Mutations in a minibinder against a Rhizobium tropici DUF2442 protein

A helix-borne tryptophan marked the site studied on the target, a DUF2442 domain-containing protein from Rhizobium tropici. The site also held tyrosines, an arginine and several acidic residues. The binder was a 65-residue minibinder. All structures and binding outcomes described here were predicted by computer, and none was measured.

Target sequence: MDMPRIERVTPTSNMTLAITWKGGAETSANLIGWIATGGELLAPLKSPDVWKTAAVADYGATVEWAGEDLAIDAYHLFQIAEEQRDFNAEDLRKWQEDIGLSNNEAADFLGVTLRTWKNYRAGAPVSHAVKMLLRASLRDPLLMHAHYRPRQNGRPKAA

Starting binder sequence: SKMSFFKYLREKYKDMPLTEAQKDIFYEGLIEYYKENPDIPHGFLTLEQAEELADKYEDEAEKVR

This is the structural model for those sequences.
């Protein structure tokens, strides 16, 4: 989504937004990390009375809260929501295919056993640490440059 | 001080508010700015950054009024 726009936002508990994007997709975003690292600027959002005032602004380009300069643009919000999205089996197979890793190489890179990797590909819940590593590898090619180790017996792109 | 780009734009253009088409131009510009500056904390800009970004896209936005 090149220029995300918000159709509707609903503030929920635990500093979470339920978001309907223009086009119909529905996601959630937990903003605890964004608020905590925002320091005093974002501290008012910790109040439920302020949090509940979340509203869409700028024809879907912003979420605003009551108060001075309490806002997040839809692009940032979308990036946080995507970072928090679970990895399903199709996402893992696409990640592996796009990078060109064999199953052994994917398991080695992620620091898991081959059996665990194959379980993930088959739909087993992916650990939090592995999800973070998968997301980081998509953003920063240095991770593959530094940590990928080709295997002699496996082909890079097994499909 | 730091601010949301769209709050900056609302103040800058308070006497002649931007149309939706003009806001699209600025929103696309903001997204490109984030891609070029991935370390901008929390999506807030300094006044200088907001002024520079708005100035960069002002002529294009005016053409779509």
């Amino acid at each position: 989504m090149d220029m995300p726009r918000i159709e509707r936002v609903t503030p929920t508990s635990n500093m979470t937004l339920a978001i309907t994007w223009k086009g119909g997709a529905e996601t959630s975003a937990n903003l605890i990390g964004w608020i905590a690292t925002g320091g005093e600027l974002l501290a008012p959002l910790k109040s439920p009375d302020v949090w509940k005032t979340a509203a869409v602004a700028d024809y879907g380009a912003t979420v605003e809260w009551a108060g001075e300069d309490l806002a997040i643009d839809a692009y940032h919000l979308f990036q946080i929501a995507e970072e928090q999205r679970d990895f399903n089996a199709e996402d893992l197979r696409k990640w592996q295919e796009d990078i060109g890793l064999s199953n052994n190489e994917a398991a080695d890179f992620l620091g898991v056993t081959l059996r665990t990797w194959k379980n993930y590909r088959a739909g087993a819940p992916v650990s939090h640490a592995v999800k973070m590593l998968l997301r980081a590898s998509l953003r920063d090619p240095l991770l593959m440059h530094a940590h990928y180790r080709p295997r002699q017996n496996g082909r890079p792109k097994a499909a | 001080s730091k601010m949301s780009f769209f709050k900056y734009l609302r103040e800058k253009y308070k006497d002649m508010p931007l149309t939706e088409a003009q806001k699209d131009i600025f929103y696309e510009g903001l997204i490109e700015y984030y891609k070029e500056n991935p370390d901008i904390p929390h999506g807030f800009l300094t006044l200088e950054q907001a002024e520079e970004l708005a100035d960069k896209y002002e002529d294009e936005a005016e053409k779509v009024r």

Each candidate was made from the working design, initially the starting binder, and compared with it. Mutations were carried forward only where stated, and all were in the binder.

1. The first candidate combined M3E and E28K. Binder M3, in a loop, had no stable target contact, while E28 in helix 2 lay against the target's own M3. The predicted effect was negative. The new E3 sat near target D69, and K28 only grazed the target methionine. Repulsion between the carboxylates, poorer packing or both may have been responsible.

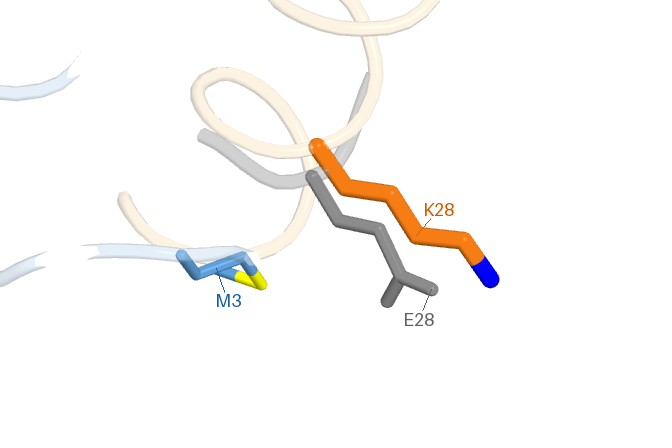
E28K is shown beside target M3, with the old side chain in gray, the new one in orange and target residues in blue. Dashes in these pictures mark polar contacts in a single prediction; only those that persist from model to model count as bonds in the text.

2. F6L replaced a helix 1 ring that rested on target D58 and A61. D24Y removed a helix 2 aspartate that touched target M3 and formed a salt bridge with target R5. The candidate was expected to be a much weaker binder, and no reliable bound arrangement emerged. Leucine offers less flat surface than phenylalanine, and tyrosine is bulky and uncharged, so either could have unsettled the interface.

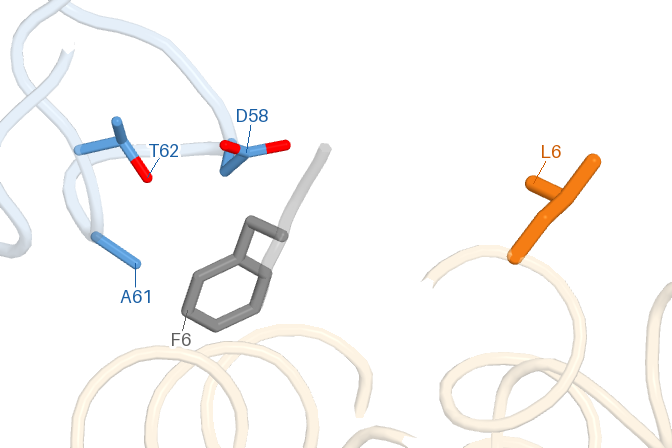
F6L is overlaid on the earlier design's pose, with target D58, A61 and T62.

3. F6Y added a hydroxyl to the ring lying on target D58 and A61. Y34H replaced a helix 2 tyrosine that hydrogen-bonded to target D73 and pressed against target D73 and Y75. Predicted binding was greatly reduced, and the binder's placement became uncertain. Histidine may have been too short to reach D73, or the added hydroxyl may have been hard to accommodate.

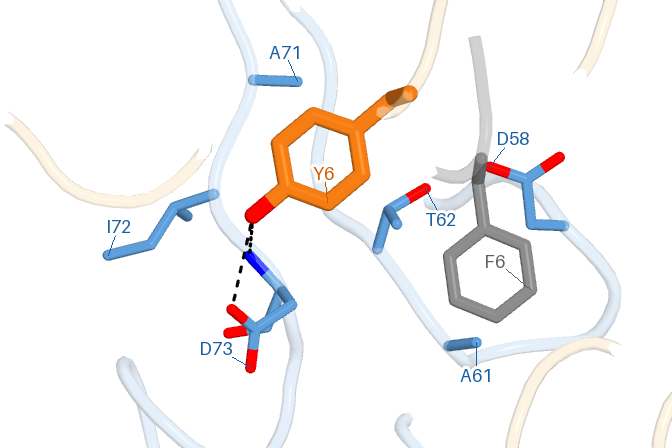
F6Y is shown near target D58, A61, T62 and D73.

4. K7D and L30F changed a helix 1 lysine adjoining target D69 and a helix 2 leucine resting on target D73. Together they were predicted to impair binding severely. Without a dependable model of the complex, the cause could only be inferred: aspartate would bring negative charge toward an acidic target loop, and phenylalanine might crowd D73.

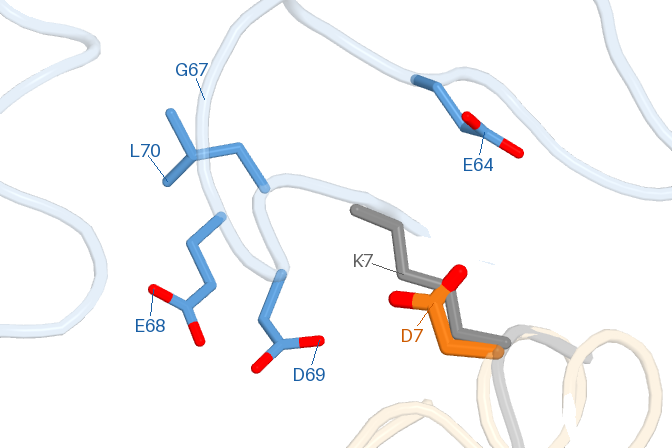
K7D is overlaid on the earlier design's pose, with target E64, E68 and D69.

5. D24L removed the aspartate that touched target M3 and paired with target R5. I31K replaced a helix 2 isoleucine seated against target M3 and Y75. The predicted effect was strongly negative, with no well-defined docking. Leucine cannot bond to the charged end of arginine, and lysine would put a charge against a largely nonpolar patch. Both were plausible penalties.

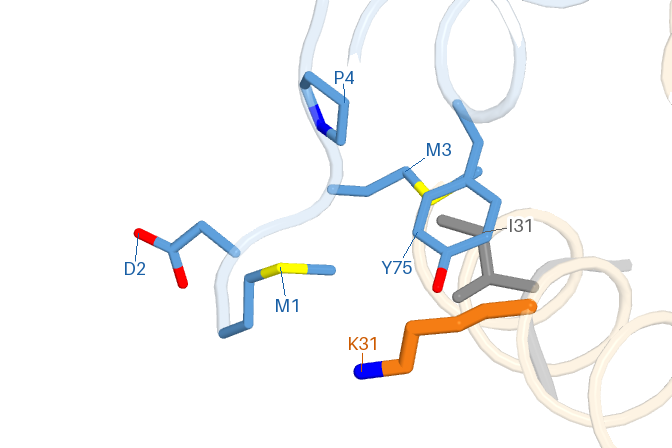
I31K is shown with target M3, P4 and Y75.

6. R10L removed a helix 1 arginine that formed salt bridges with target D58 and E64. K23D reversed the charge of a helix 2 lysine that paired with target D58 and leaned on target Y59. This candidate was expected to be a much stronger binder and became the working design. L10 had no persistent contact. D23 stayed against Y59 and formed a salt bridge with target R5, despite lying near the like-charged D58, and the backbone of binder L18 gained a hydrogen bond to Y59. The new pairing with R5 offered a likely explanation, although neither mutation was tested alone.

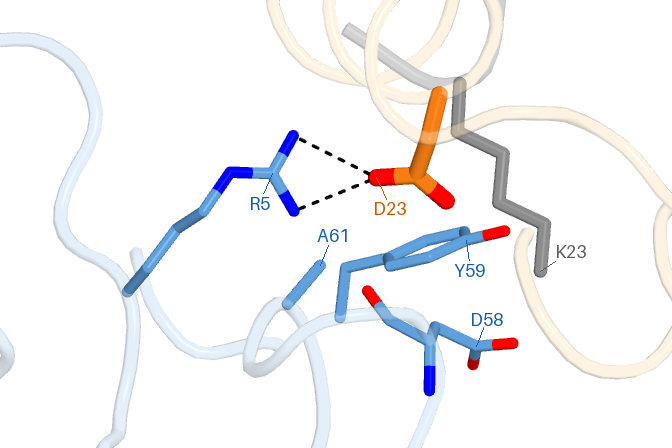
K23D is shown with target R5, D58, Y59 and A61.

7. D23E and D24P altered the neighboring aspartates that both paired with target R5, the first also touching target Y59 and the second target M3. Predicted binding was sharply reduced, and the complex could not be modelled with confidence. Proline lacks a backbone amide hydrogen and may have distorted helix 2, while the longer glutamate may have misplaced its charge.

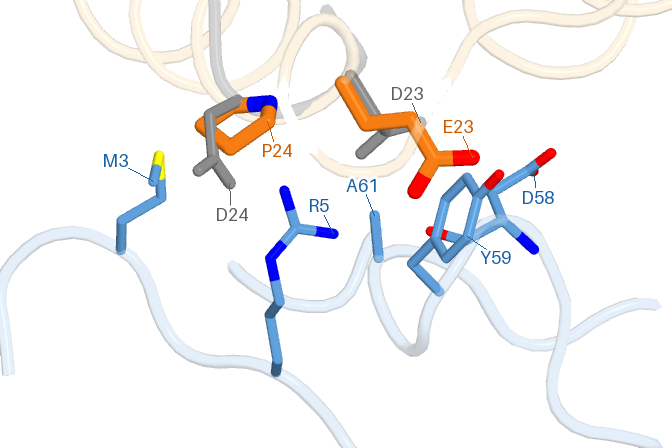
D23E and D24P are overlaid on the earlier design's pose, with target M3, R5, D58 and Y59.

8. D24N neutralized the aspartate that met target M3 and R5, and P41L replaced a loop proline with no lasting contact. Predicted binding was essentially unchanged. N24 still lay against M3 and now hydrogen-bonded to R5, while L41 brushed target H76. Binder E28 gained contact with target M3, and binder K7 lost contact with target E64. A small polar partner for R5 appeared sufficient at position 24, at least with D23 supplying a charge nearby.

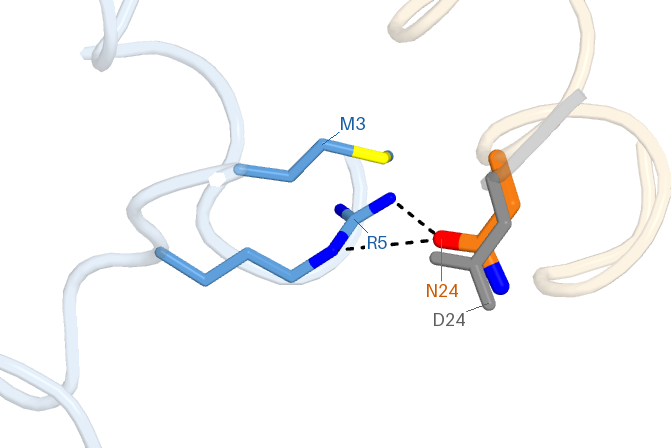
D24N is shown beside target M3 and R5.

9. L30A and Y34D shortened helix 2 residues that both lay against target D73. The tyrosine also hydrogen-bonded to it and touched target Y75. The pair was predicted to impair binding greatly. A30 made no regular contact, and D34 placed a like charge beside D73. Binder F6 lost contact with target D58 and binder H42 with target T37, although K7 gained a hydrogen bond to the backbone of target G67. Lost packing and repulsion around D73 probably loosened the wider interface.

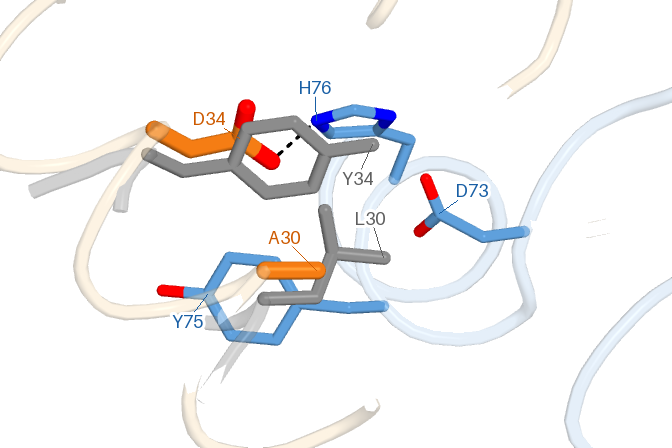
Y34D and L30A are shown with target D73, Y75 and H76.

10. E20D and K35L, both in helix 2, changed a glutamate lying along target Y59 and a lysine that only skimmed target Y75. The predicted effect was strongly negative, and no trustworthy binding geometry was found. A shorter side chain might cover Y59 less well, but the known contacts did not readily explain so large a loss.

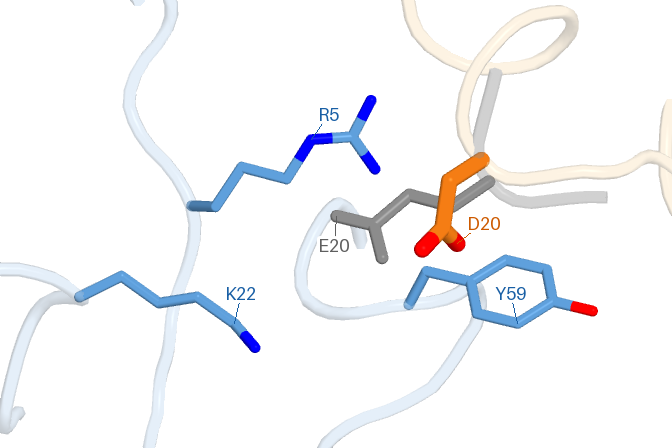
E20D is shown with target R5, K22 and Y59.

11. L18K changed the loop residue whose backbone hydrogen-bonded to target Y59. D23A removed the carboxylate that paired with target R5 beside D58 and Y59. The candidate was expected to be a weaker binder. K18 kept the backbone bond and A23 still touched Y59, but the salt bridge from position 23 disappeared. Binder E20 took up a pairing with R5, and K7 lost contact with target E64. The result was consistent with a useful role for D23, though the lysine could also have contributed.

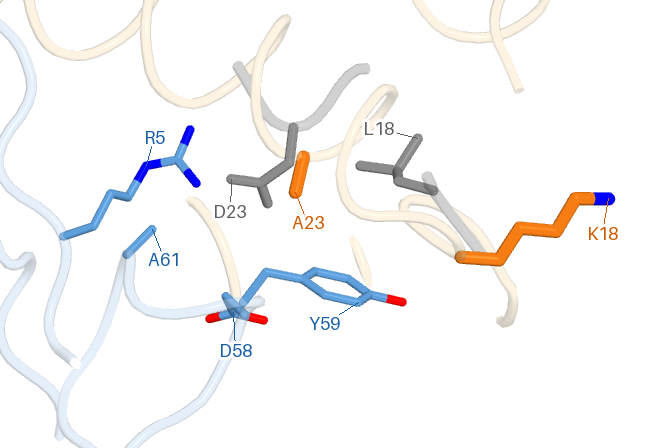
D23A and L18K are shown with target R5, D58, Y59 and A61.

12. T19I replaced a loop threonine in marginal contact with target Y59. Y27Q replaced a helix 2 tyrosine that nestled among target M3, P4, R5, A61 and Y75 and hydrogen-bonded to the backbones of P4 and Y75. Predicted binding was greatly reduced, leaving the binder without a clear position. Glutamine can form hydrogen bonds but lacks the ring and reach of tyrosine, making it the likelier cause.

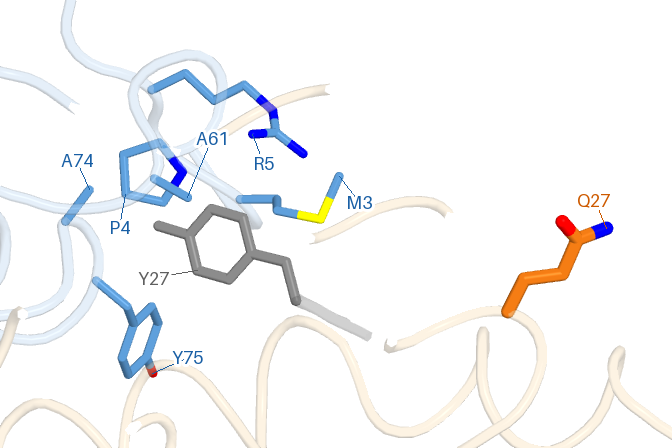
Y27Q is overlaid on the earlier design's pose, with target M3, P4, R5, A61 and Y75.

13. P41D and F44L changed loop residues. The proline had no consistent target contact, whereas the phenylalanine lay against target W34, L41 and L42. The predicted effect was roughly neutral. D41 likewise found no regular partner, and L44 made only glancing contact with target L41 and A71. Close aromatic packing at position 44 therefore seemed dispensable in this combination.

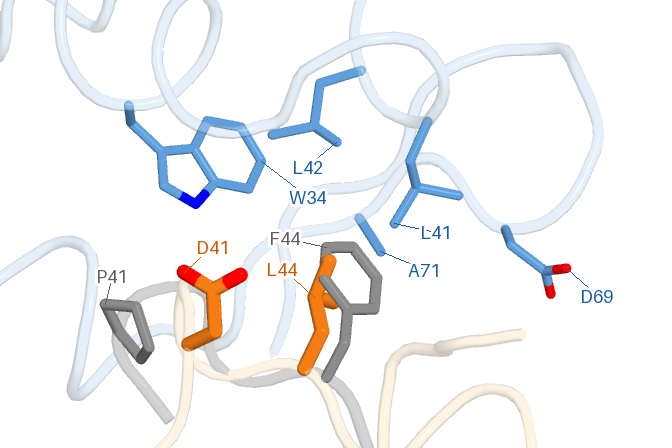
F44L and P41D are shown with target W34, L41, L42 and A71.

14. L18F enlarged the residue whose backbone bonded to target Y59. Y27E replaced the tyrosine lodged among target M3, P4, R5, A61 and Y75. A much weaker binder was expected, and the modelled docking was unreliable. Glutamate would leave the ring's space poorly filled and bring a charge into partly nonpolar surroundings, though a cost from F18 could not be excluded.

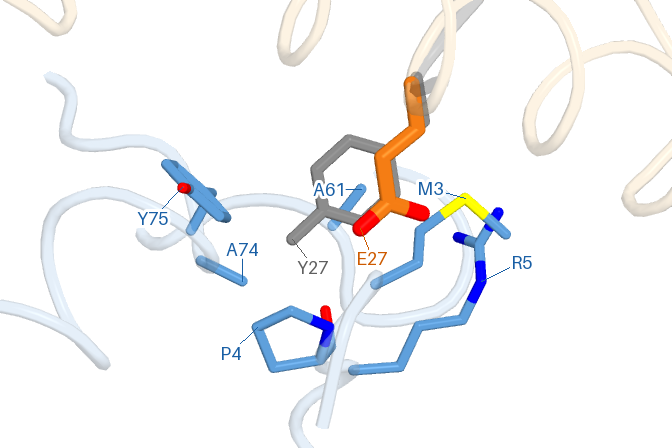
Y27E is overlaid on the earlier design's pose, with target M3, P4, R5, A61 and Y75.

15. D24E lengthened the aspartate that met target M3 and R5. H42R replaced a loop histidine that fitted against target W34, T37 and G38 and hydrogen-bonded to the T37 backbone. These mutations were predicted to impair binding markedly. E24 retained contact with M3 but lost the salt bridge, and R42 only brushed target W34 and H76. The longer side chains apparently could not reproduce the close fit of the originals.

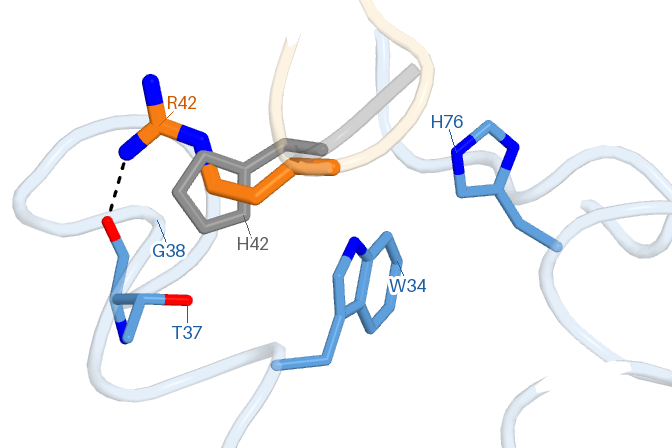
H42R is shown with target W34, T37, G38 and H76.

16. L10R restored arginine where leucine had made no stable contact, and L18I changed the side chain of the residue bonded through its backbone to target Y59. Predicted binding was improved, and the candidate became the working design. R10 again formed salt bridges with target D58 and E64, and I18 preserved the backbone bond. Binder Y34 gained contact with target H76, while L30 lost contact with target D73. The recovered salt bridges probably helped, although isoleucine's share was unresolved. The result also suggested that K23D, rather than R10L, had driven the gain in candidate 6.

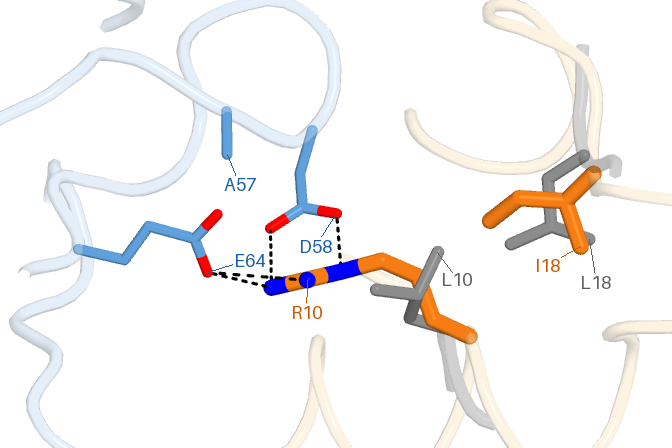
L10R and L18I are shown with target A57, D58 and E64.

17. K2R changed a loop lysine that lightly touched target L41 and D69, and E28G removed a side chain by then in only faint contact with target M3. Predicted binding stayed about the same. R2 skimmed D69, and G28 remained marginally in touch with M3. Binder H42 gained contact with target L42, while K7 lost contact with D69. Both mutated positions appeared peripheral.

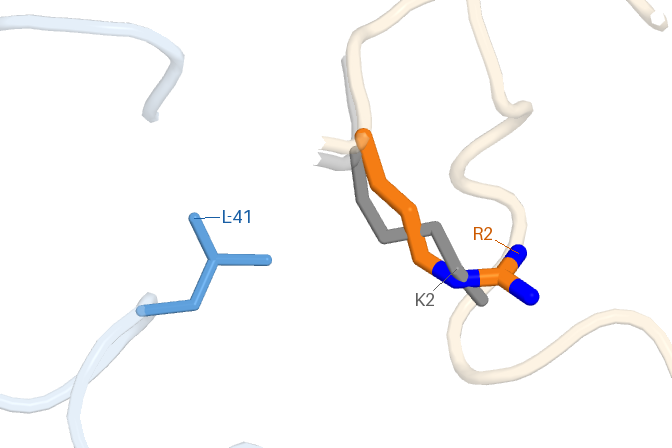
K2R is shown near target L41.

18. M3E changed the binder methionine that grazed target D69, and R10F removed the arginine paired with target D58 and E64. The predicted effect was negative. E3 again lay near the like-charged D69, and F10 found no steady partner. Binder Y34 lost contact with target H76 and H42 lost its hydrogen bond to the target W34 backbone, while L30 regained contact with target D73. Lost salt bridges and added repulsion both suggested a poorer match to this acidic surface.

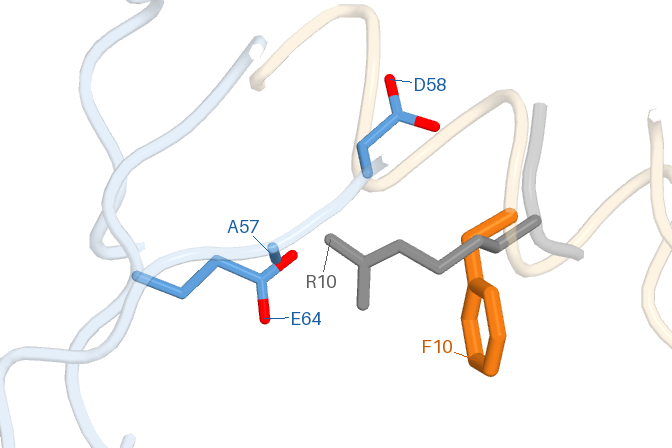
R10F is shown with target A57, D58 and E64.

19. Y27L replaced the tyrosine that engaged target M3, P4, R5, A61 and Y75, and E28I replaced its neighbor, which had slight contact with M3. The candidate was expected to be a far weaker binder. L27 and I28 both lay against M3, but the tyrosine's other contacts, including its hydrogen bonds, were gone. Binder H42 shifted from target W34 toward H76, Y34 lost contact with H76, and L30 returned to target D73. Nonpolar bulk alone seemed unable to stand in for tyrosine.

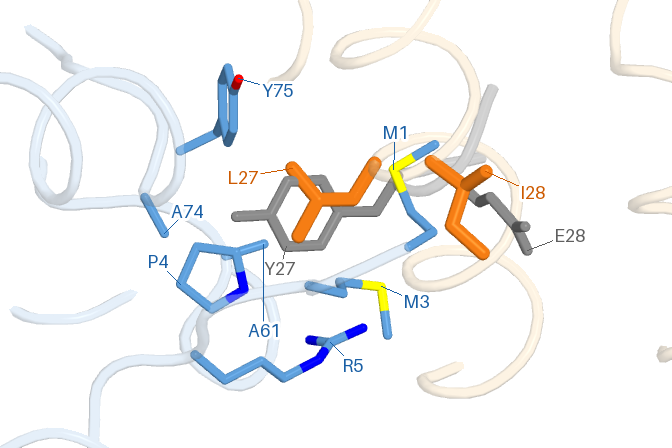
Y27L and E28I are shown with target M3, P4, R5, A61 and Y75.

Candidate 16 was the best design overall. It differed from the start by L18I and K23D, had a confidently modelled interface, and was expected to be a much stronger binder than the starting sequence.

Final binder sequence: SKMSFFKYLREKYKDMPITEAQDDIFYEGLIEYYKENPDIPHGFLTLEQAEELADKYEDEAEKVR

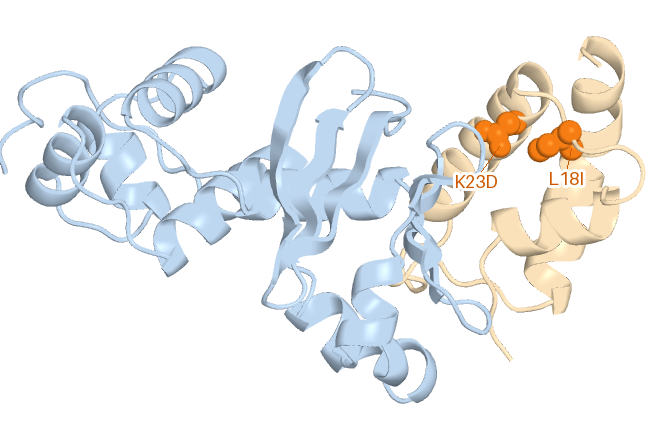
The final complex is shown with the target in pale blue, the binder in pale orange and side chains that differ from the start as orange spheres.

The predictions favored an interface centered on binder Y27, whose ring and hydroxyl engaged the target surface from M3 and P4 to Y75. They also favored charges matched to their partners: aspartate at binder position 23 for target R5, and arginine at position 10 for target D58 and E64. Position 24 accepted a short polar side chain, aspartate or asparagine. The best design also kept F6 over target D58 and A61, E20 along Y59, nonpolar I31 against M3 and Y75, Y34 at D73, and compact H42 against W34, T37 and G38. Binder position 18 bonded to Y59 through its backbone, and positions 2, 28, 41 and 44 tolerated some substitutions.

The predictions disfavored replacing either binder tyrosine, Y27 or Y34, placing acidic residues at positions 3, 7 or 34 near target D69 or D73, and putting proline or larger side chains at position 24. Because every candidate carried paired mutations, these preferences for individual positions remained inferences.